The target is an SDR family NAD(P)-dependent oxidoreductase from Alphaproteobacteria.

Target sequence: MAGRLAGRHILISGGGSGIGHATAMRCAEEGAVVTVVGRRLDCLKEVARLTRGHAIAADLTDEAQAFAAVNDAAALMGCLDGIINCVGNAEAAVLEDIDLARWDASLRTNLTSHYLVCRAALPHLRKTRAAAIVNVSALAGIRPGVSSAAYGAAKAGVIQFTKTLAAQLAPDIRVNCVCPGAVDTEMMDRFLAGKSASQQDAFLARYALRRLAIPLEIANLLLFLVSSEAQYITGSNYVCDGGRAYQ

Starting nanobody, numbered sequentially along the chain: QVQLVESGGGLAQAGGSLRLSCAASGRTSLITDYAWFRQPPGKEREFVAAGDRSDGSTYYADSVKGRFTISRDNAKNTVYLQMNSLKPEDTAVYYCAAFVFDYATDELIPFYWGQGTQVTVSS

Predicted structure:
């Protein structure tokens, strides 16, 4: 029965979403006590029920709420061994349509939230052995597209923030980043199914593995990076995209 | 900017029909897909139907396939959702959404959302 995260206490931000949800489930299946944090309590409560863990509703772009949520998570679990930051919200926009308020909001959601959670968690993580942080970025952080310049800058910022934090927190706390590729959602599945067979084949041929990821596959990497199996890995950025971006 | 304004919601009886409309305005040239989502009481927002502007293809959630039809009037820049054979479980707030397909990440990225229109189906 000994799971890969037995005795571990993991906070997952964005835990009500596809990747965050799958990650909470996988971590709990491997023996972790989990707390999921995000804005929508109804989604979080379902995850907490299924994992026998905890749910905390908070706006993680707000400093006071982020600190309260992290401190409460540590209190509920008794300690805090790991952080998995899945908070993010992609947006498309041309530059002239991004006023400063929209720019700031995108940076707050997609970058500042990761910083706030990490900063709030640091006193707790330093009290435990083999603590780890994993931050989720995106392909938009390493290549251009129609994602807004604010979103792309924020996700690139997560990658560099991870490297800097890894260097500063070594050797006590490991810090790594994951850039997921496209994840199959109901909408994406139906979008592809609506195309001709030749269009579907052409689209999927852009991937070495000839398919999109499911959330579980990203969750498996996040689980690995927060586990003791990754003890020699810090400051790394892992692209988990089925062989898409090298193209 | 883009604005999406839904209309046509209301009360229907089981087996009945409703047609939702979504008027789009503003800088719409980036939009690749128009979609309808719905949020049933106490549940997460879920995908209903969408149409690809470029090739005219349409796609549907399994729960509504064969009963709901998405269509467009390009002259009016308006998207419709014809909902036939309504069931009580179709009760939800229905949202119009505009998406952009990002060829760098191969994702449909939400671009703008409407404010939502209530649909209630009584037994």
């Amino acid at each position: 029965m000994a799971g890969r995260l037995a005795g571990r206490h993991i906070l997952i931000s964005g835990g009500g979403s596809g990747i965050g949800h799958a990650t909470a489930m996988r971590c709990a299946e491997e023996g972790a006590v989990v707390t999921v944090v995000g804005r929508r309590l109804d989604c979080l409560k379902e995850v907490a029920r299924l994992t026998r863990g905890h749910a905390i509703a908070a706006d993680l772009t707000d400093e006071a709420q982020a600190f309260a949520a992290v401190n409460d998570a540590a209190a509920l679990m008794g300690c805090l061994d790991g952080i998995i930051n899945c908070v993010g919200n992609a947006e498309a926009a041309v530059l002239e349509d991004i006023d400063l308020a929209r720019w700031d909001a995108s940076l707050r959601t997609n970058l500042t939230s990761h910083y706030l959670v990490c900063r709030a968690a640091l006193p707790h993580l330093r009290k435990t052995r083999a603590a780890a942080i994993v931050n989720v970025s995106a392909l938009a952080g390493i290549r251009p597209g129609v994602s807004s310049a604010a979103y792309g800058a924020a996700k690139a910022g997560v990658i560099q923030f991870t490297k800097t934090l890894a260097a500063q927190l070594a050797p006590d706390i490991r810090v790594n980043c994951v850039c997921p590729g496209a994840v199959d959602t109901e909408m994406m599945d139906r979008f592809l199914a609506g195309k001709s067979a030749s269009q579907q084949d052409a689209f999927l041929a852009r991937y070495a593995l000839r398919r999109l990821a499911i959330p579980l596959e990203i969750a498996n990497l996040l689980l690995f990076l927060v586990s003791s199996e990754a003890q020699y890995i810090t400051g790394s950025n892992y692209v988990c995209d089925g062989g898409r971006a090298y193209q | 900017q883009v604005q999406l304004v839904e209309s046509g919601g209301g009360l229907a009886q089981a087996g009945g029909s409703l047609r939702l409309s979504c008027a789009a305005s503003g800088r719409t040239s980036l939009i690749t897909d128009y979609a309808w989502f719905r949020q049933p009481p106490g549940k997460e927002r879920e995908f209903v139907a969408a149409g690809d502007r470029s090739d005219g293809s349409t796609y549907y959630a399994d729960s509504v396939k064969g009963r709901f039809t998405i269509s467009r009037d390009n002259a009016k820049n308006t998207v419709y959702l014809q909902m036939n054979s309504l069931k009580p479980e179709d009760t939800a707030v229905y949202y119009c959404a505009a998406f952009v397909f990002d060829y760098a990440t191969d994702e449909l990225i939400p671009f703008y959302w409407g404010q939502g229109t209530q649909v209630t189906v009584s037994s």

Every structure described here, and every gain, loss or lack of change, was computed rather than measured.

## Design 1: Y59E, F101Y, D102L

Together, Y59E in CDR2 and F101Y and D102L in CDR3 were predicted to bind much more weakly than the starting nanobody, the initial reference. Y59 and F101 had lain against the target's M187–F191 helical stretch, while D102 hydrogen-bonded to its V146–S147 loop. No reliable complex emerged, and the mutations' separate effects could not be distinguished.

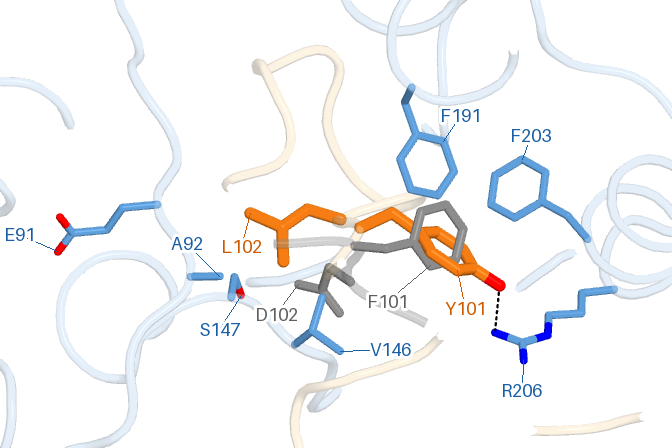
F101Y and D102L near target V146, S147, F191 and F203, with old side chains gray, new ones orange and target residues blue. Each close-up shows one of several predicted models, with close polar atoms joined by dashes; some don't hold up in repeat predictions, and the text doesn't count them.

## Design 2: D102L

D102L alone was expected to hurt badly. The aspartate had hydrogen-bonded to the backbone of target V146 and S147 and to the S147 side chain. Leucine is similar in size but cannot make these bonds, which probably explains why the nanobody found no convincing placement. This mutation could by itself account for design 1.

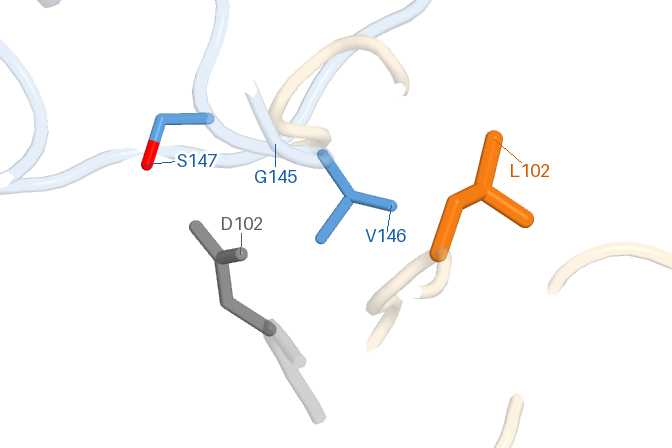
D102L laid onto the earlier design's pose, beside target G145, V146 and S147.

## Design 3: Y34F

The CDR1 mutation Y34F was predicted to bind far more weakly. Y34 had no persistent target contact, yet removing its hydroxyl left the binding geometry uncertain. The contacts did not explain this, though the hydroxyl may support the nanobody's own loops.

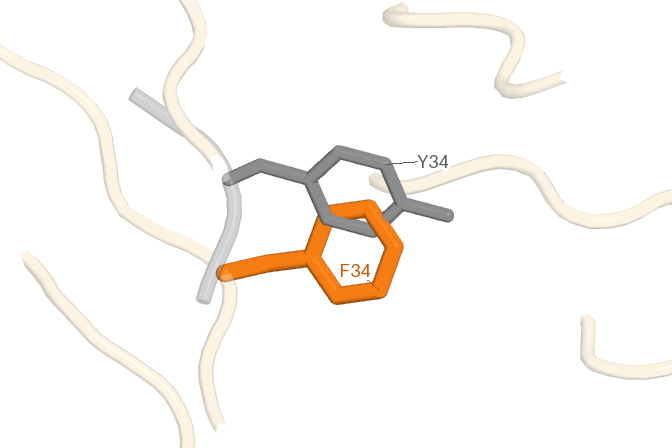
Y34F, with no target residue close enough to be drawn.

## Design 4: F111Y

With F111Y in CDR3, the nanobody was predicted to bind more tightly, and this design became the reference. Both rings rested on the target's loop residues A92 and A93, while binder D102 lost its hydrogen bonds to S147. Nothing in these contacts accounted for the gain.

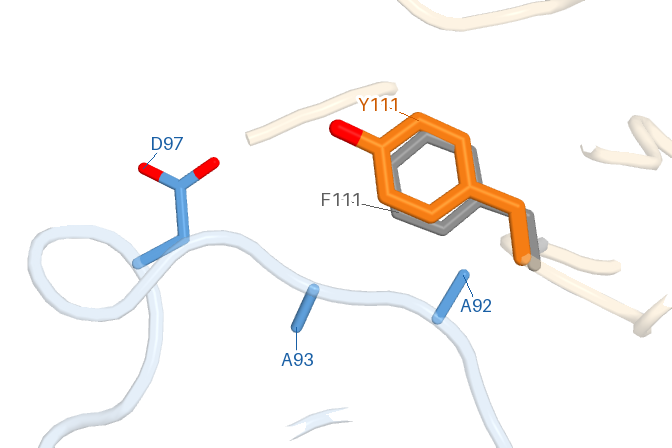
F111Y beside target A92, A93 and D97.

## Design 5: A104W, P110E, Y111F

Combining A104W, P110E and Y111F in CDR3 was expected to hurt severely. A104 had only grazed target R143–G145 and R244, P110 had shared a backbone hydrogen bond with A92, and Y111 had covered A92 and A93. The variant could not be placed reliably. Tryptophan may have crowded the site, or losing proline may have loosened CDR3, but neither was tested alone.

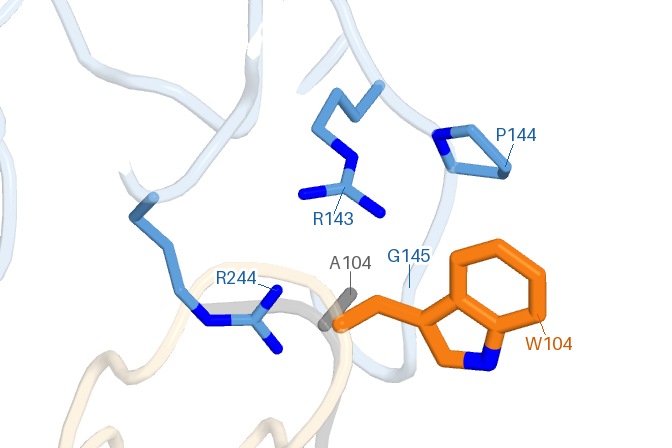
A104W beside target R143, P144, G145 and R244.

## Design 6: D102E

For D102E, the prediction was much weaker binding. Glutamate kept the contacts with target G145 and V146 and added a hydrogen bond to the S147 backbone. Elsewhere, binder F47 lost contact with target E186, and Y59 with M187. The longer side chain may have displaced the nanobody, suggesting that this position needs the right length as well as charge.

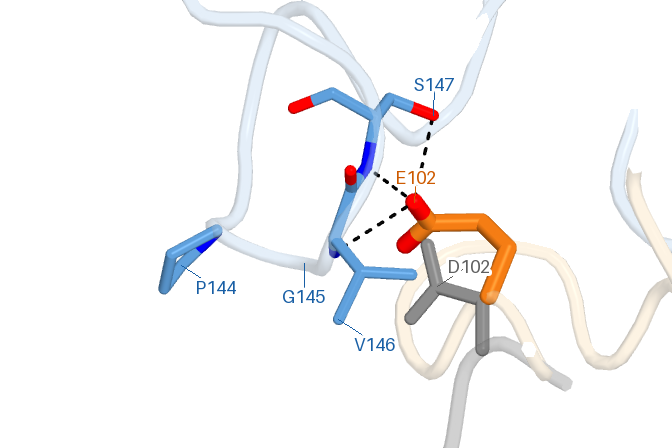
D102E beside target P144, G145, V146 and S147.

## Design 7: T105I

T105I in CDR3 was expected to hurt. Threonine had touched target L139, and isoleucine reached R143 too, but binder E107 came away from A182 and F47 from E186. The extra nonpolar bulk apparently disturbed the surrounding fit.

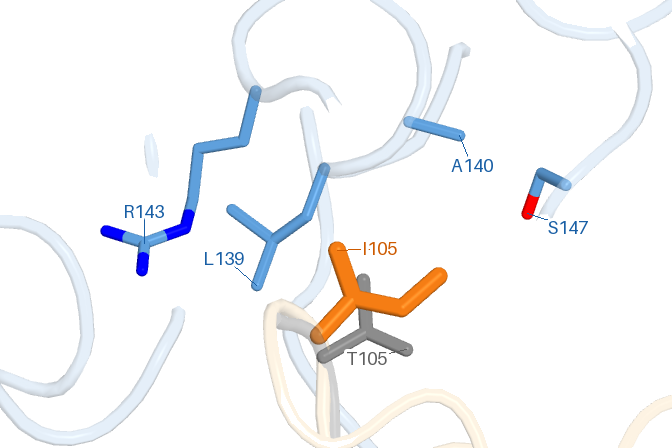
T105I beside target L139, A140, R143 and S147.

## Design 8: D106N

The CDR3 mutation D106N was predicted to weaken binding greatly. D106 had formed salt bridges with target R206 and R244 and a hydrogen bond with Y207. Asparagine keeps the shape but removes the charge, and no dependable complex was found. These arginines appear to need an acidic partner.

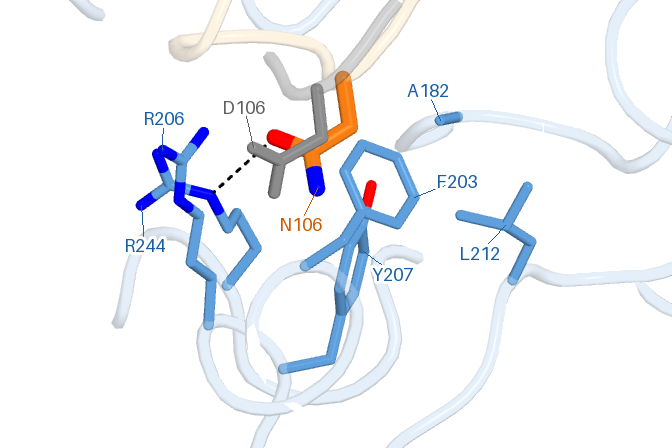
D106N among target F203, R206, Y207 and R244.

## Design 9: T105Y

The T105Y design was predicted to bind much more weakly. Tyrosine spread from target L139 to A140 and R143–G145, hydrogen-bonding to the backbone of R143 and G145. However, binder framework residues F37, E44 and F47 lost contacts, and E44 sat near the like-charged target D42. As with isoleucine, a larger side chain seemed to gain local contact at the expense of overall fit.

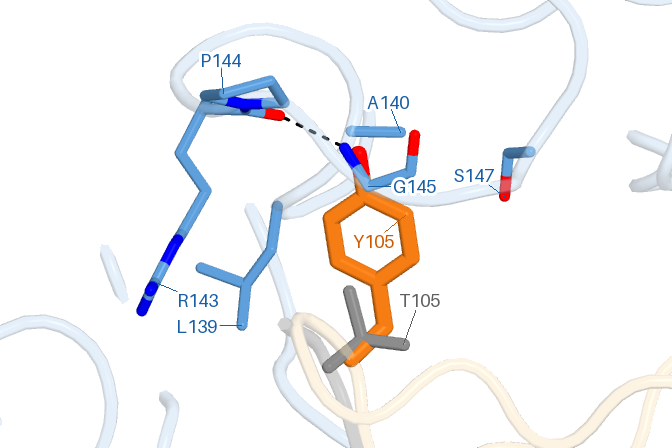
T105Y beside target L139, A140 and R143–G145.

## Design 10: F99Y, A104G, Y112D

F99Y, A104G and Y112D, all in CDR3, were together expected to help, and all were carried into the new reference. Y99 stayed on target M187, G104 made a backbone hydrogen bond to R143, and D112 gave up the tyrosine's hydrogen bond to R102. Binder D33 also gained contact with F191. Glycine may have let the loop settle closer, but no single mutation could be credited.

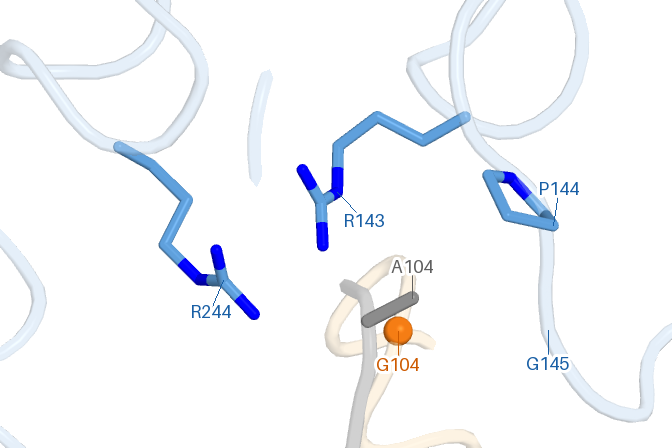
A104G beside target R143, P144, G145 and R244.

## Design 11: Y59I

Y59I left predicted binding essentially unchanged and was not kept. Isoleucine lay against target R190 and A193 as tyrosine had, although binder S57 lost contact with G194. Nonpolar packing seemed sufficient here, without a ring or hydroxyl.

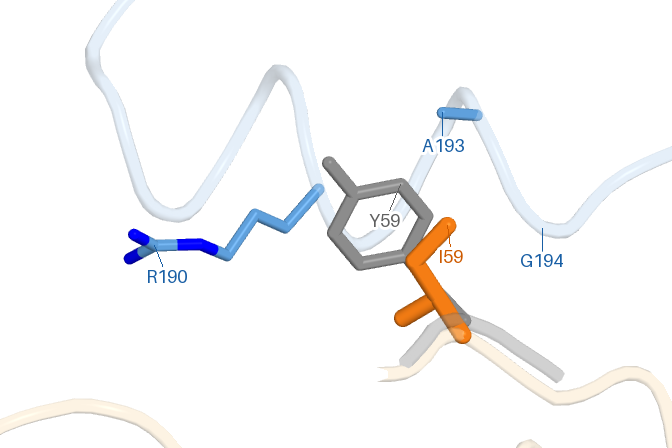
Y59I beside target R190, A193 and G194.

## Design 12: L30S, G104F, Y111F

L30S in CDR1, with G104F and Y111F, was expected to hurt considerably. L30 had nestled against target A93, V94 and V146, G104 had bonded to R143, and Y111 had rested on A92. No trustworthy placement remained. Lost hydrophobic contact at 30 and crowding at 104 were both plausible causes, but neither was isolated.

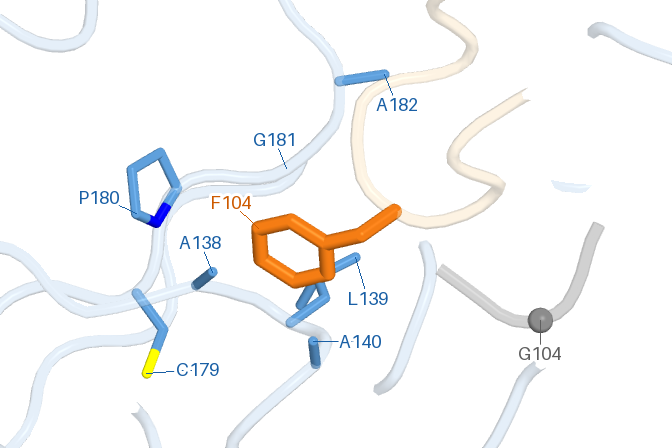
G104F laid onto the earlier design's pose, near target A138–A140 and C179–A182.

## Design 13: Y99R

Y99R was predicted to bind far more weakly. Where tyrosine had pressed against target M187, arginine hardly reached it. The nanobody shifted, separating binder D33, S57 and Y59 from F191, G194 and A193, respectively. A flexible, charged side chain probably suited this hydrophobic patch less than either aromatic ring.

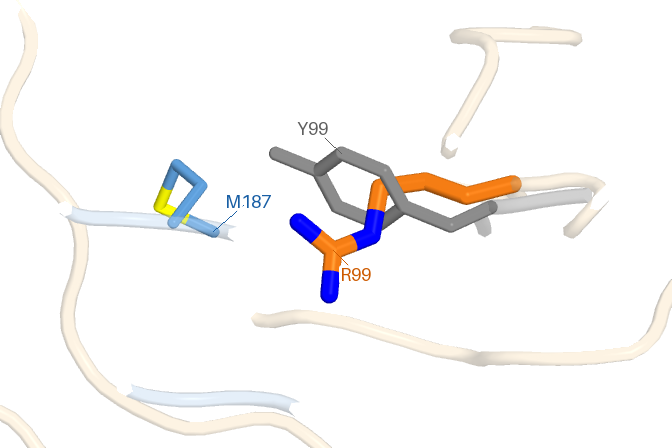
Y99R beside target M187.

## Design 14: D33N

D33N in CDR1 was expected to help, and it joined the reference. Both side chains touched target F191, but binder A50 and Y99 now did too, and F37 regained M187. Binder F101 lost F191, and D55 its hydrogen bond to Q199. Removing a charge beside the nonpolar F191 ring probably favored this rearranged packing.

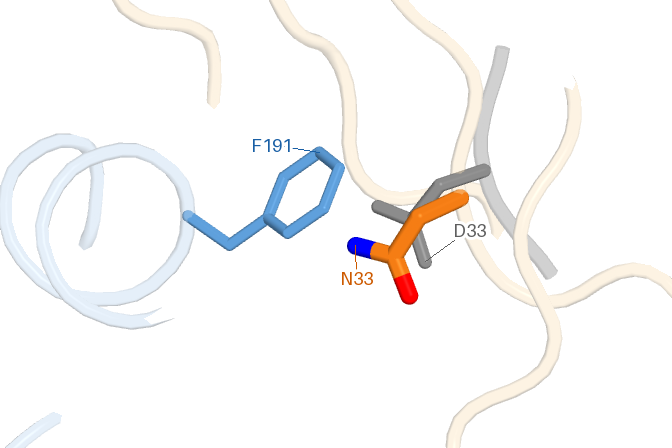
D33N beside target F191.

## Design 15: Y103R

With Y103R in CDR3, the nanobody was predicted to bind more weakly. Tyrosine had leaned on target R206, with binder backbone hydrogen bonds to R206 and R244. Arginine kept only the bond to R244 and put a positive charge near R206, making repulsion a likely cause.

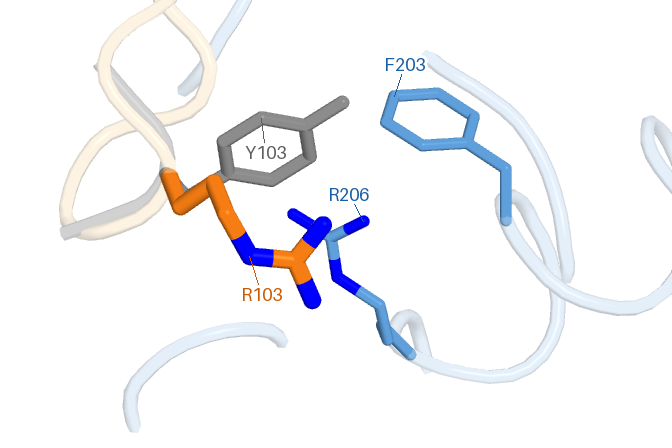
Y103R beside target F203 and R206.

## Design 16: D55N

The CDR2 mutation D55N was expected to hurt greatly. D55 had formed a salt bridge with target K195 and touched Q199. Asparagine lost the bridge and only brushed Q199, while binder S57 slipped off K195. The charge seemed important even with binder D52 available to pair with the same lysine.

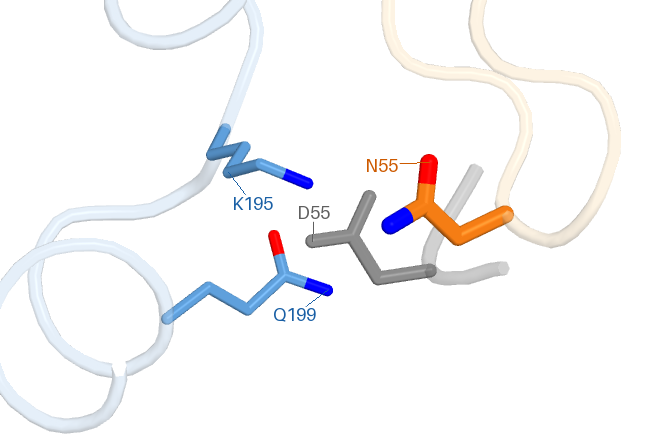
D55N beside target K195 and Q199.

## What the predictions favor

Design 14 was the best overall, carrying D33N, F99Y, A104G, F111Y and Y112D. It had a confidently modelled interface and was predicted to bind much more tightly than the start.

Final sequence: QVQLVESGGGLAQAGGSLRLSCAASGRTSLITNYAWFRQPPGKEREFVAAGDRSDGSTYYADSVKGRFTISRDNAKNTVYLQMNSLKPEDTAVYYCAAYVFDYGTDELIPYDWGQGTQVTVSS

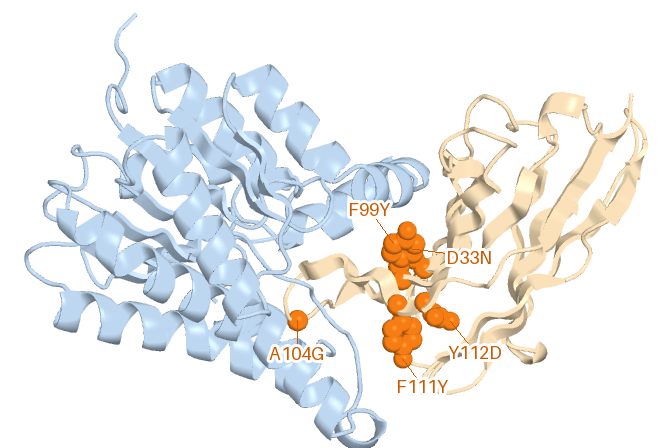
The final complex, with the target pale blue, the binder pale orange and side chains that differ from the start as orange spheres.

The predictions favor negative charge where the target offers a specific partner: binder D106 for R206 and R244, D55 for K195, and D102 for the G145–S147 loop, where even glutamate fared poorly.

The target's hydrophobic M187, M188 and F191 patch appears to want uncharged neighbors. Binder F37, F47, F101 and L108 cover it, along with an aromatic residue at 99 and asparagine in preference to aspartate at 33. Binder L30, I109 and Y111 cover the target's A90–A93 loop, with tyrosine favored over phenylalanine at 111. Position 59 accepts tyrosine or isoleucine.

The predictions argue against enlarging binder T105, placing arginine at 99 or 103, and removing the Y34 hydroxyl. A small residue also looks safest at 104, although that evidence comes only from combined mutations.